Q: What surface does this minibinder cover on its target, the MlaB component of a Streptomyces Mla ABC-type transporter?
Target: MSPEPARPRPAAAAPVPAGPRLDVYPLTGRRGFRAAGEVSLPTRVIWERALERAVREGEDVYYLELSALTFVDVAGAGVLADAARSLGEGRRLVLHRPPGSLPRVLDLLWPGLAGIEVSAS
Starting binder: SSFGISEEDLETIREILKEGGLEPEKFGEKLVRKNPEAAREVVRKYLKGELSKREAFDRFIDALP

Folding the sequences together gives this model.
Amino acid sequence: MSPEPARPRPAAAAPVPAGPRLDVYPLTGRRGFRAAGEVSLPTRVIWERALERAVREGEDVYYLELSALTFVDVAGAGVLADAARSLGEGRRLVLHRPPGSLPRVLDLLWPGLAGIEVSAS
Amino acid sequence: SSFGISEEDLETIREILKEGGLEPEKFGEKLVRKNPEAAREVVRKYLKGELSKREAFDRFIDALP
């Protein structure tokens, strides 16, 4: 068969290997990020970096748009809880449309945690 | 088997809980004691391939008091 220009190297944007992914994008027009994919051991560093940025970026409200998260493990919920505890007075993280288990894990393992507001809308 | 849950099914519950990061012995015992019907239903669906392990974990979170 003849040579074909598409064969040599997979494009730099070739499909990533099967496995957990987490993509984090800054929101437009507000302080926050959108996260898509899953939070688990392979993606934990990405999640930690995003939450470290949220704590550092010093506004009264920081938005996490989570409607495209498919899973958050307990350790990932813990990173979020630690970020919330690191906020100063009068600051909060707003979770927009999180996976339903995330607020429940927070209530189960971090009862009475301040600094998090959950928004279904 | 306690609460109508076989030892094999209890081990399945523990593996699912471990996947999500809950202590499997502690929360497995709590789940089967507090909500054995939900525990059995989730295990059944998981073993039939109707739920992924991650989906089963989320169902167990919903079933814990």
């Amino acid at each position: 068969m003849s040579p074909e220009p598409a064969r040599p190297r997979p494009a730099a944007a070739a499909p990533v290997p099967a496995g957990p992914r987490l993509d984090v994008y800054p929101l437009t027009g507000r302080r926050g990020f959108r996260a898509a994919g899953e939070v688990s051991l392979p993606t934990r560093v990405i999640w930690e970096r995003a939450l470290e940025r949220a704590v550092r970026e010093g506004e009264d409200v920081y938005y996490l748009e989570l409607s495209a998260l498919t899973f958050v493990d307990v350790a990932g919920a813990g990173v979020l809880a630690d970020a919330a505890r690191s906020l100063g007075e009068g600051r909060r993280l707003v979770l927009h449309r999180p996976p339903g288990s995330l607020p429940r894990v927070l209530d189960l393992l971090w009862p009475g945690l301040a600094g998090i507001e959950v928004s279904a809308s | 088997s306690s609460f109508g849950i076989s030892e094999e099914d209890l081990e399945t519950i523990r593996e699912i809980l471990k996947e999500g990061g809950l202590e499997p012995e502690k929360f497995g015992e709590k789940l089967v004691r507090k909500n054995p019907e939900a525990a059995r239903e989730v295990v059944r669906k998981y073993l039939k391939g109707e739920l992924s392990k991650r989906e089963a974990f989320d169902r167990f979170i919903d079933a814990l008091p």

A: It covers a patch of loops and helices, including the target's E38, F71, V74, S101 and V105, mostly with its fourth helix. All structures and binding outcomes here come from computation rather than measurement.

Q: Each mutant is compared with the best design so far. What do the binder substitutions I61Q and L64W do together?

A: I61, in helix 4, rests on the target's S101 and V105, while L64, in the tail, grazes R104 and L108. Predicted binding is much weaker, with no reliable pose. Either a polar glutamine against valine or a bulky tryptophan could be responsible.

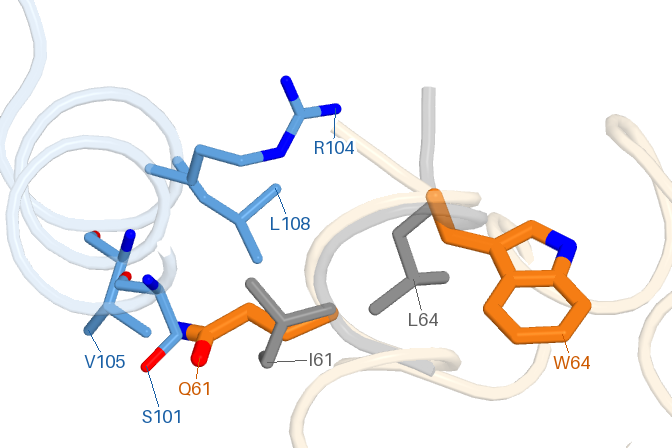
I61Q and L64W laid onto the earlier pose near S101, R104, V105 and L108, with old side chains gray, new ones orange and target residues blue. Each close-up shows one of several predicted models, with close polar atoms joined by dashes; some don't hold up in repeat predictions, and the text doesn't count them.

Q: What about R54K, in helix 4?

A: R54 forms a salt bridge with the target's E38 and leans on F71. The mutant is about level by the score, so arginine stays. Lysine keeps both interactions and also packs against E38, so it seems to do much the same job.

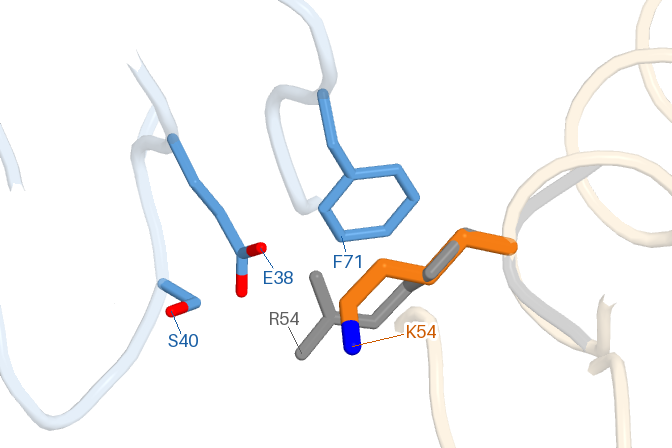
R54K beside the target's E38, S40 and F71.

Q: And D58H, a turn further along?

A: D58 sits against the target's S101 and hydrogen-bonds to it. The modelled interface deteriorates sharply. Histidine makes the same contacts, so they don't explain the loss, though its ring may be too large here.

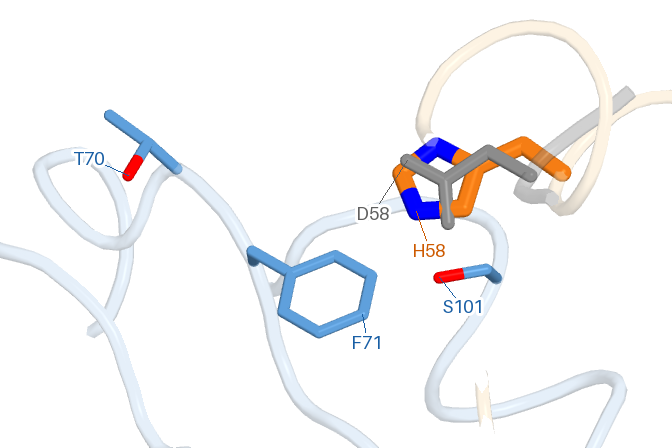
D58H near the target's T70, F71 and S101.

Q: How does I61L fare?

A: This replaces the isoleucine lying on the target's S101 and V105, and predicted binding is weaker. Leucine touches the same residues, but it branches further from the backbone, a shape that may fit less well.

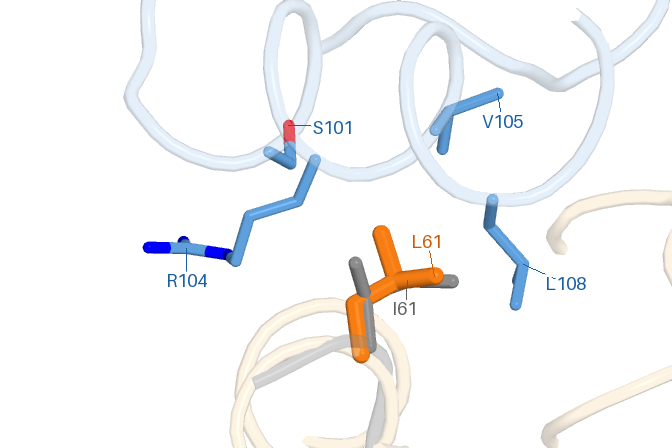
I61L with the target's S101, R104, V105 and L108.

Q: What happens with L64V?

A: L64 only brushes the target's R104 and L108. The mutant is far inferior by the score and has no dependable pose. Such light contacts hardly explain that; leucine may help hold the binder's tail in shape.

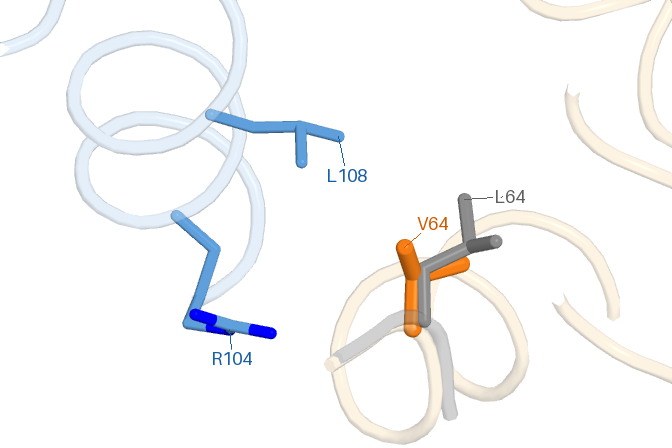
L64V beside the target's R104 and L108.

Q: What of D58N together with I61V?

A: Both old residues touch the target's S101, with D58 hydrogen-bonding to it and I61 also reaching V105. The modelled interface improves, making this the best design so far. N58 keeps the S101 contacts and adds a hydrogen bond to the backbone of T70, plausibly because its amide can donate one where aspartate cannot. V61 keeps the packing and gains a backbone hydrogen bond to R104. Neither substitution can be credited alone.

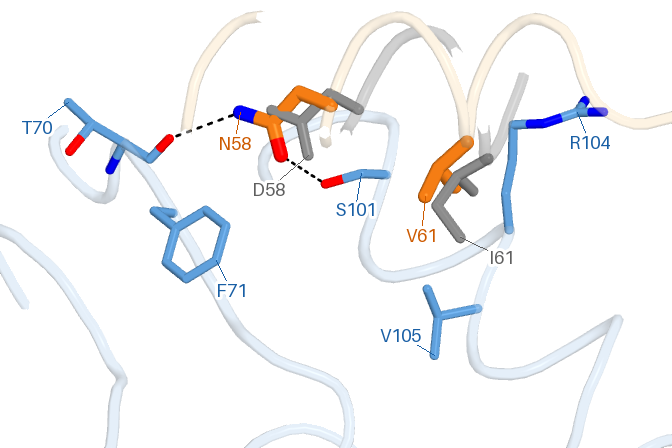
D58N and I61V among the target's T70, F71, S101, R104 and V105.

Q: On that design, what does P65A do?

A: P65, the binder's last residue, lightly touches the target's R104 and L108. Predicted binding weakens. Alanine packs against R104, and the binder's D62 gains a salt bridge to that arginine, but hydrogen bonds disappear from N58 to T70 and from the V61 and L64 backbones to R104. Proline's rigidity may help keep them aligned.

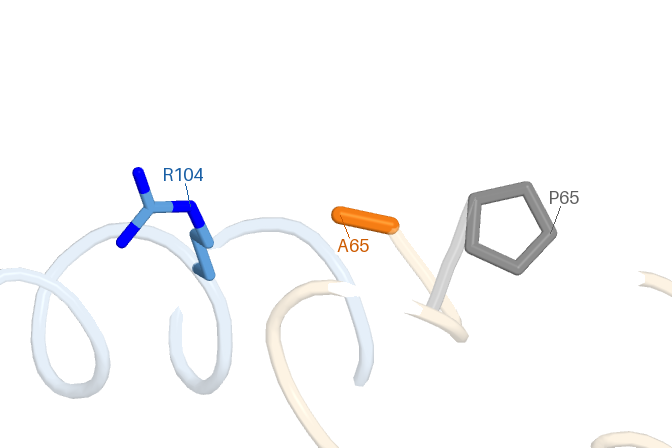
P65A next to the target's R104.

Q: What if F27L, R54L and L64I come together?

A: F27, in helix 2, rests on the target's L109. R54 pairs with E38 and touches F71, while L64 now lies on L108 and bonds to R104 through its backbone. The modelled interface deteriorates badly, leaving no trustworthy pose. Losing the charge that pairs with E38 is one possible cause, but the substitutions cannot be separated.

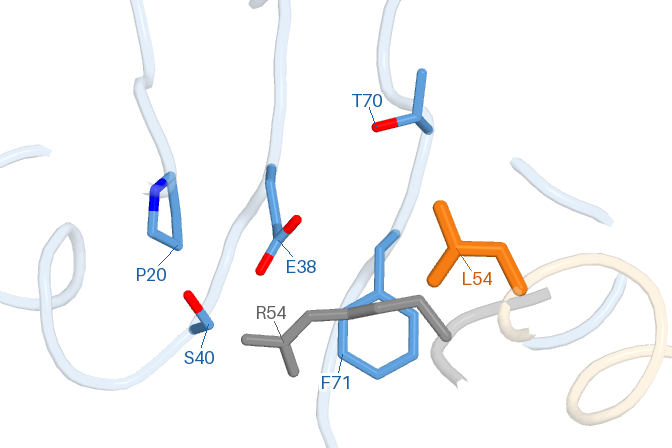
R54L near the target's E38, S40, T70 and F71.

Q: How about F57Y with P65A?

A: F57, in helix 4, packs against the target's F71, and P65 skims R104 and L108. Predicted binding is essentially unchanged, and neither substitution is kept. Y57 stays on F71 and A65 meets R104, while the V61 and L64 backbone bonds to R104 again vanish. Since P65A alone is inferior by the score, tyrosine may be compensating.

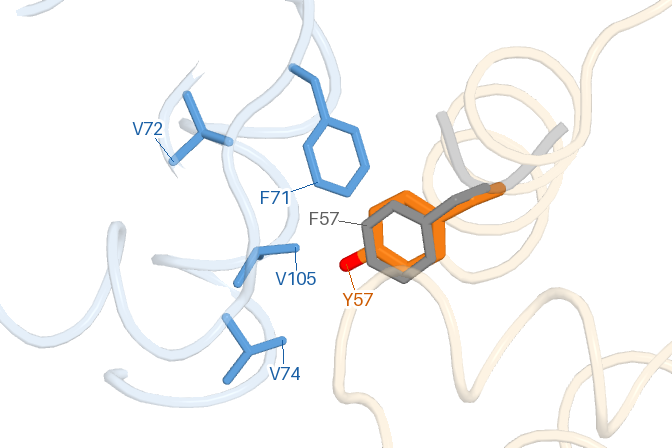
F57Y with the target's F71, V72, V74 and V105.

Q: What does F27M do?

A: It replaces the ring resting on the target's L109, and the mutant is inferior by the score. Methionine loses that contact and only grazes L108, suggesting that a flexible chain fills this hydrophobic spot less well.

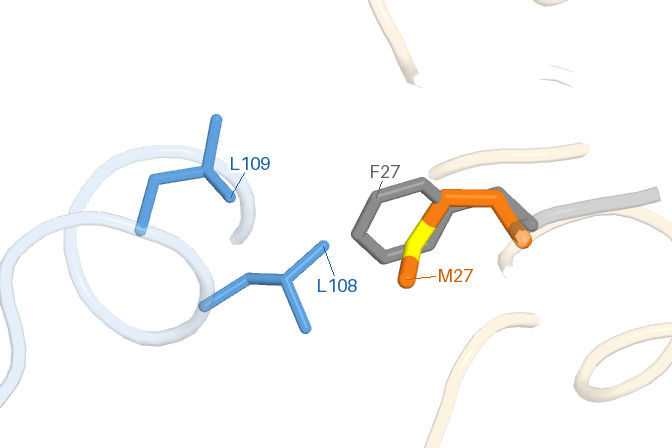
F27M near the target's L108 and L109.

Q: And N58F with D62E?

A: N58 hydrogen-bonds to the target's S101 and the T70 backbone, while D62, also in helix 4, is in faint contact with G100, S101 and R104. Predicted binding is far weaker, and no convincing pose emerges. Phenylalanine cannot make those side-chain hydrogen bonds and may crowd the site, although its effect is not isolated.

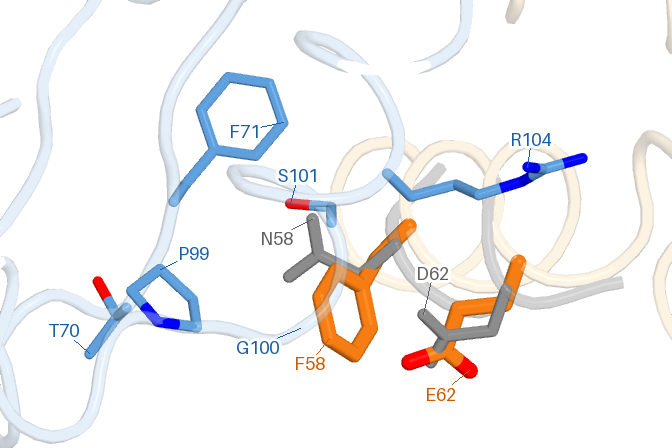
N58F and D62E near the target's T70, F71, G100, S101 and R104.

Q: What does R54K do now that N58 and V61 are present?

A: R54 still pairs with the target's E38 and leans on F71. The mutant is superior by the score and becomes the best design so far. Lysine keeps the salt bridge and packs against both residues, just as before, so the contacts don't explain the different outcome. Its value may depend on its neighbours in the helix.

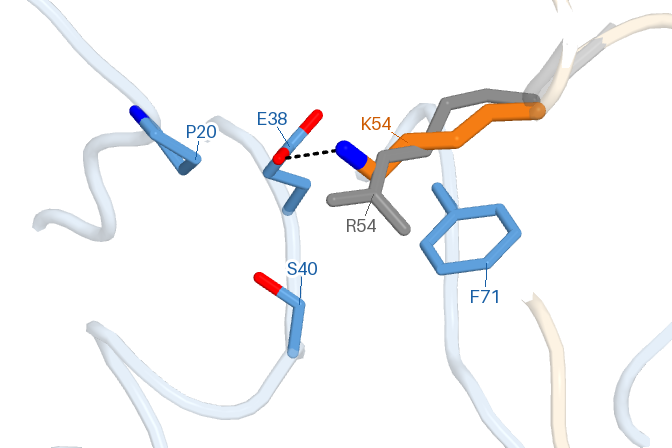
R54K with the target's P20, E38, S40 and F71.

Q: What about adding S2N, F57Y and D62E?

A: S2, in the opening loop, has no lasting contact with the target. F57 lies on F71, and D62 brushes G100, S101 and R104. Predicted binding is stronger, and all three are carried forward. N2 still makes no steady contact, Y57 remains on F71, and the longer E62 settles against G100. In the tail, L64 packs against L108 and P65 gains a backbone hydrogen bond to R104. A better-seated helix end could account for the gain, but no single substitution earns the credit.

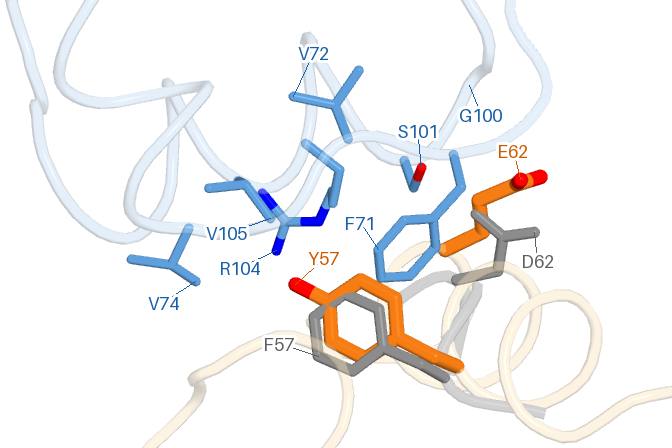
F57Y and D62E near the target's F71, V74, G100, S101 and R104.

Q: How do K54E and N58E fare together?

A: K54 touches the target's F71 and forms the E38 salt bridge, and N58 bonds to T70 and S101. The modelled interface deteriorates greatly. E54 stays on F71 but brings a negative charge close to E38. E58 trades the T70 bond for backbone bonds to G100 and S101, the binder shifts, and V61 comes off V105. Charge repulsion probably contributes.

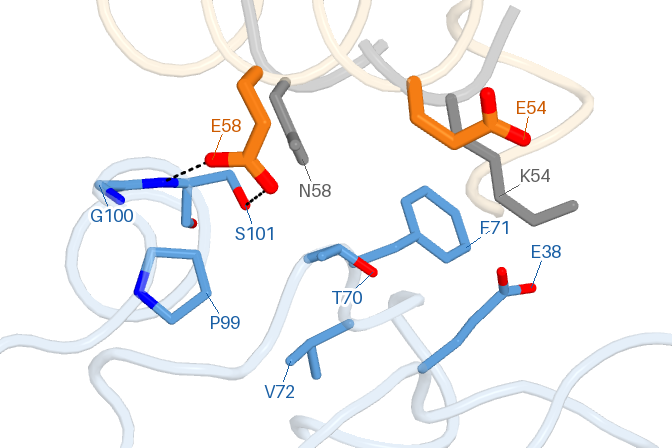
K54E and N58E near the target's E38, T70, F71, G100 and S101.

Q: And K54E alone?

A: It replaces the lysine that pairs with the target's E38 and rests on F71. This mutant is also far inferior by the score. Glutamate still touches F71, so turning an attraction to E38 into a repulsion is the likely cause.

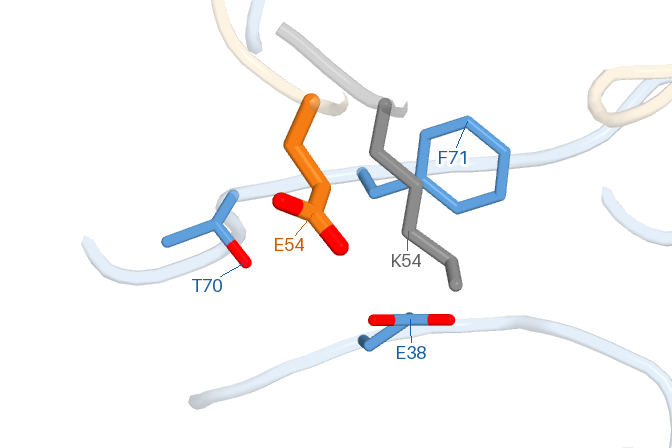
K54E beside the target's E38, T70 and F71.

Q: What do E19L, G21N and P65D do together?

A: E19, in helix 1, grazes the target's F71, and G21, in the following loop, grazes V74. P65 bonds to R104 through its backbone. Predicted binding becomes much weaker. The pose moves: L19 packs against F71, N21 brushes D73, and D65 loses the hydrogen bond and hardly meets R104. Removing glycine or proline may disturb the backbone, but their shares are unknown.

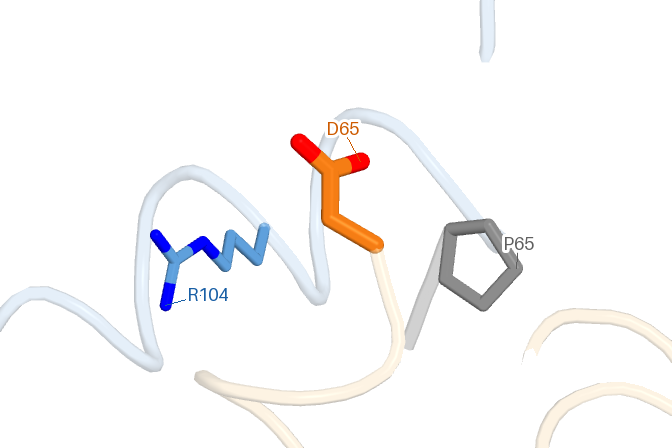
P65D next to the target's R104.

Q: Which design is best overall?

A: The one carrying S2N, R54K, F57Y, D58N, I61V and D62E. It is far superior to the start by the score, and its interface is predicted with confidence.
Final binder: SNFGISEEDLETIREILKEGGLEPEKFGEKLVRKNPEAAREVVRKYLKGELSKKEAYNRFVEALP

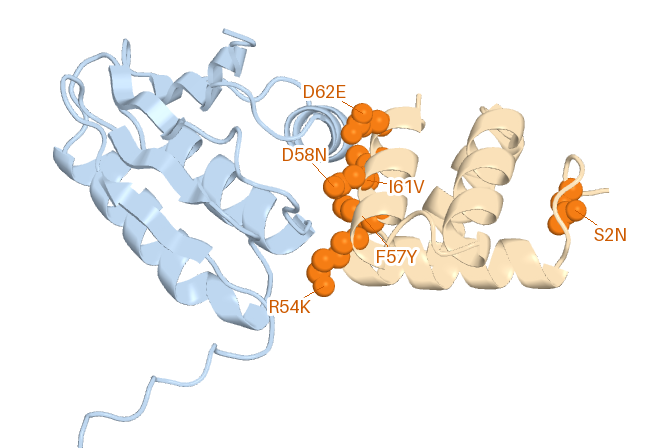
The final complex, with the target pale blue, the binder pale orange and the substituted side chains as orange spheres.

Q: So what does this target want from a binder?

A: The predictions favor a positive side chain at binder position 54, facing the target's E38, and an aromatic ring at 57, against F71. They favor a compact polar residue at 58, where asparagine links T70 and S101, and a small beta-branched hydrophobe at 61, over V105. Glutamate at 62 can rest on G100.

Around that helix, they favor keeping the binder's F27 on L109, L64 on L108, and P65, with the tail's backbone bonded to R104. The binder's G20 and L22 hold V74 by a backbone hydrogen bond and packing, though neither is varied. The predictions disfavor negative charge at 54, bulky rings at 58, leucine at 61, methionine at 27, valine at 64 and replacing the final proline.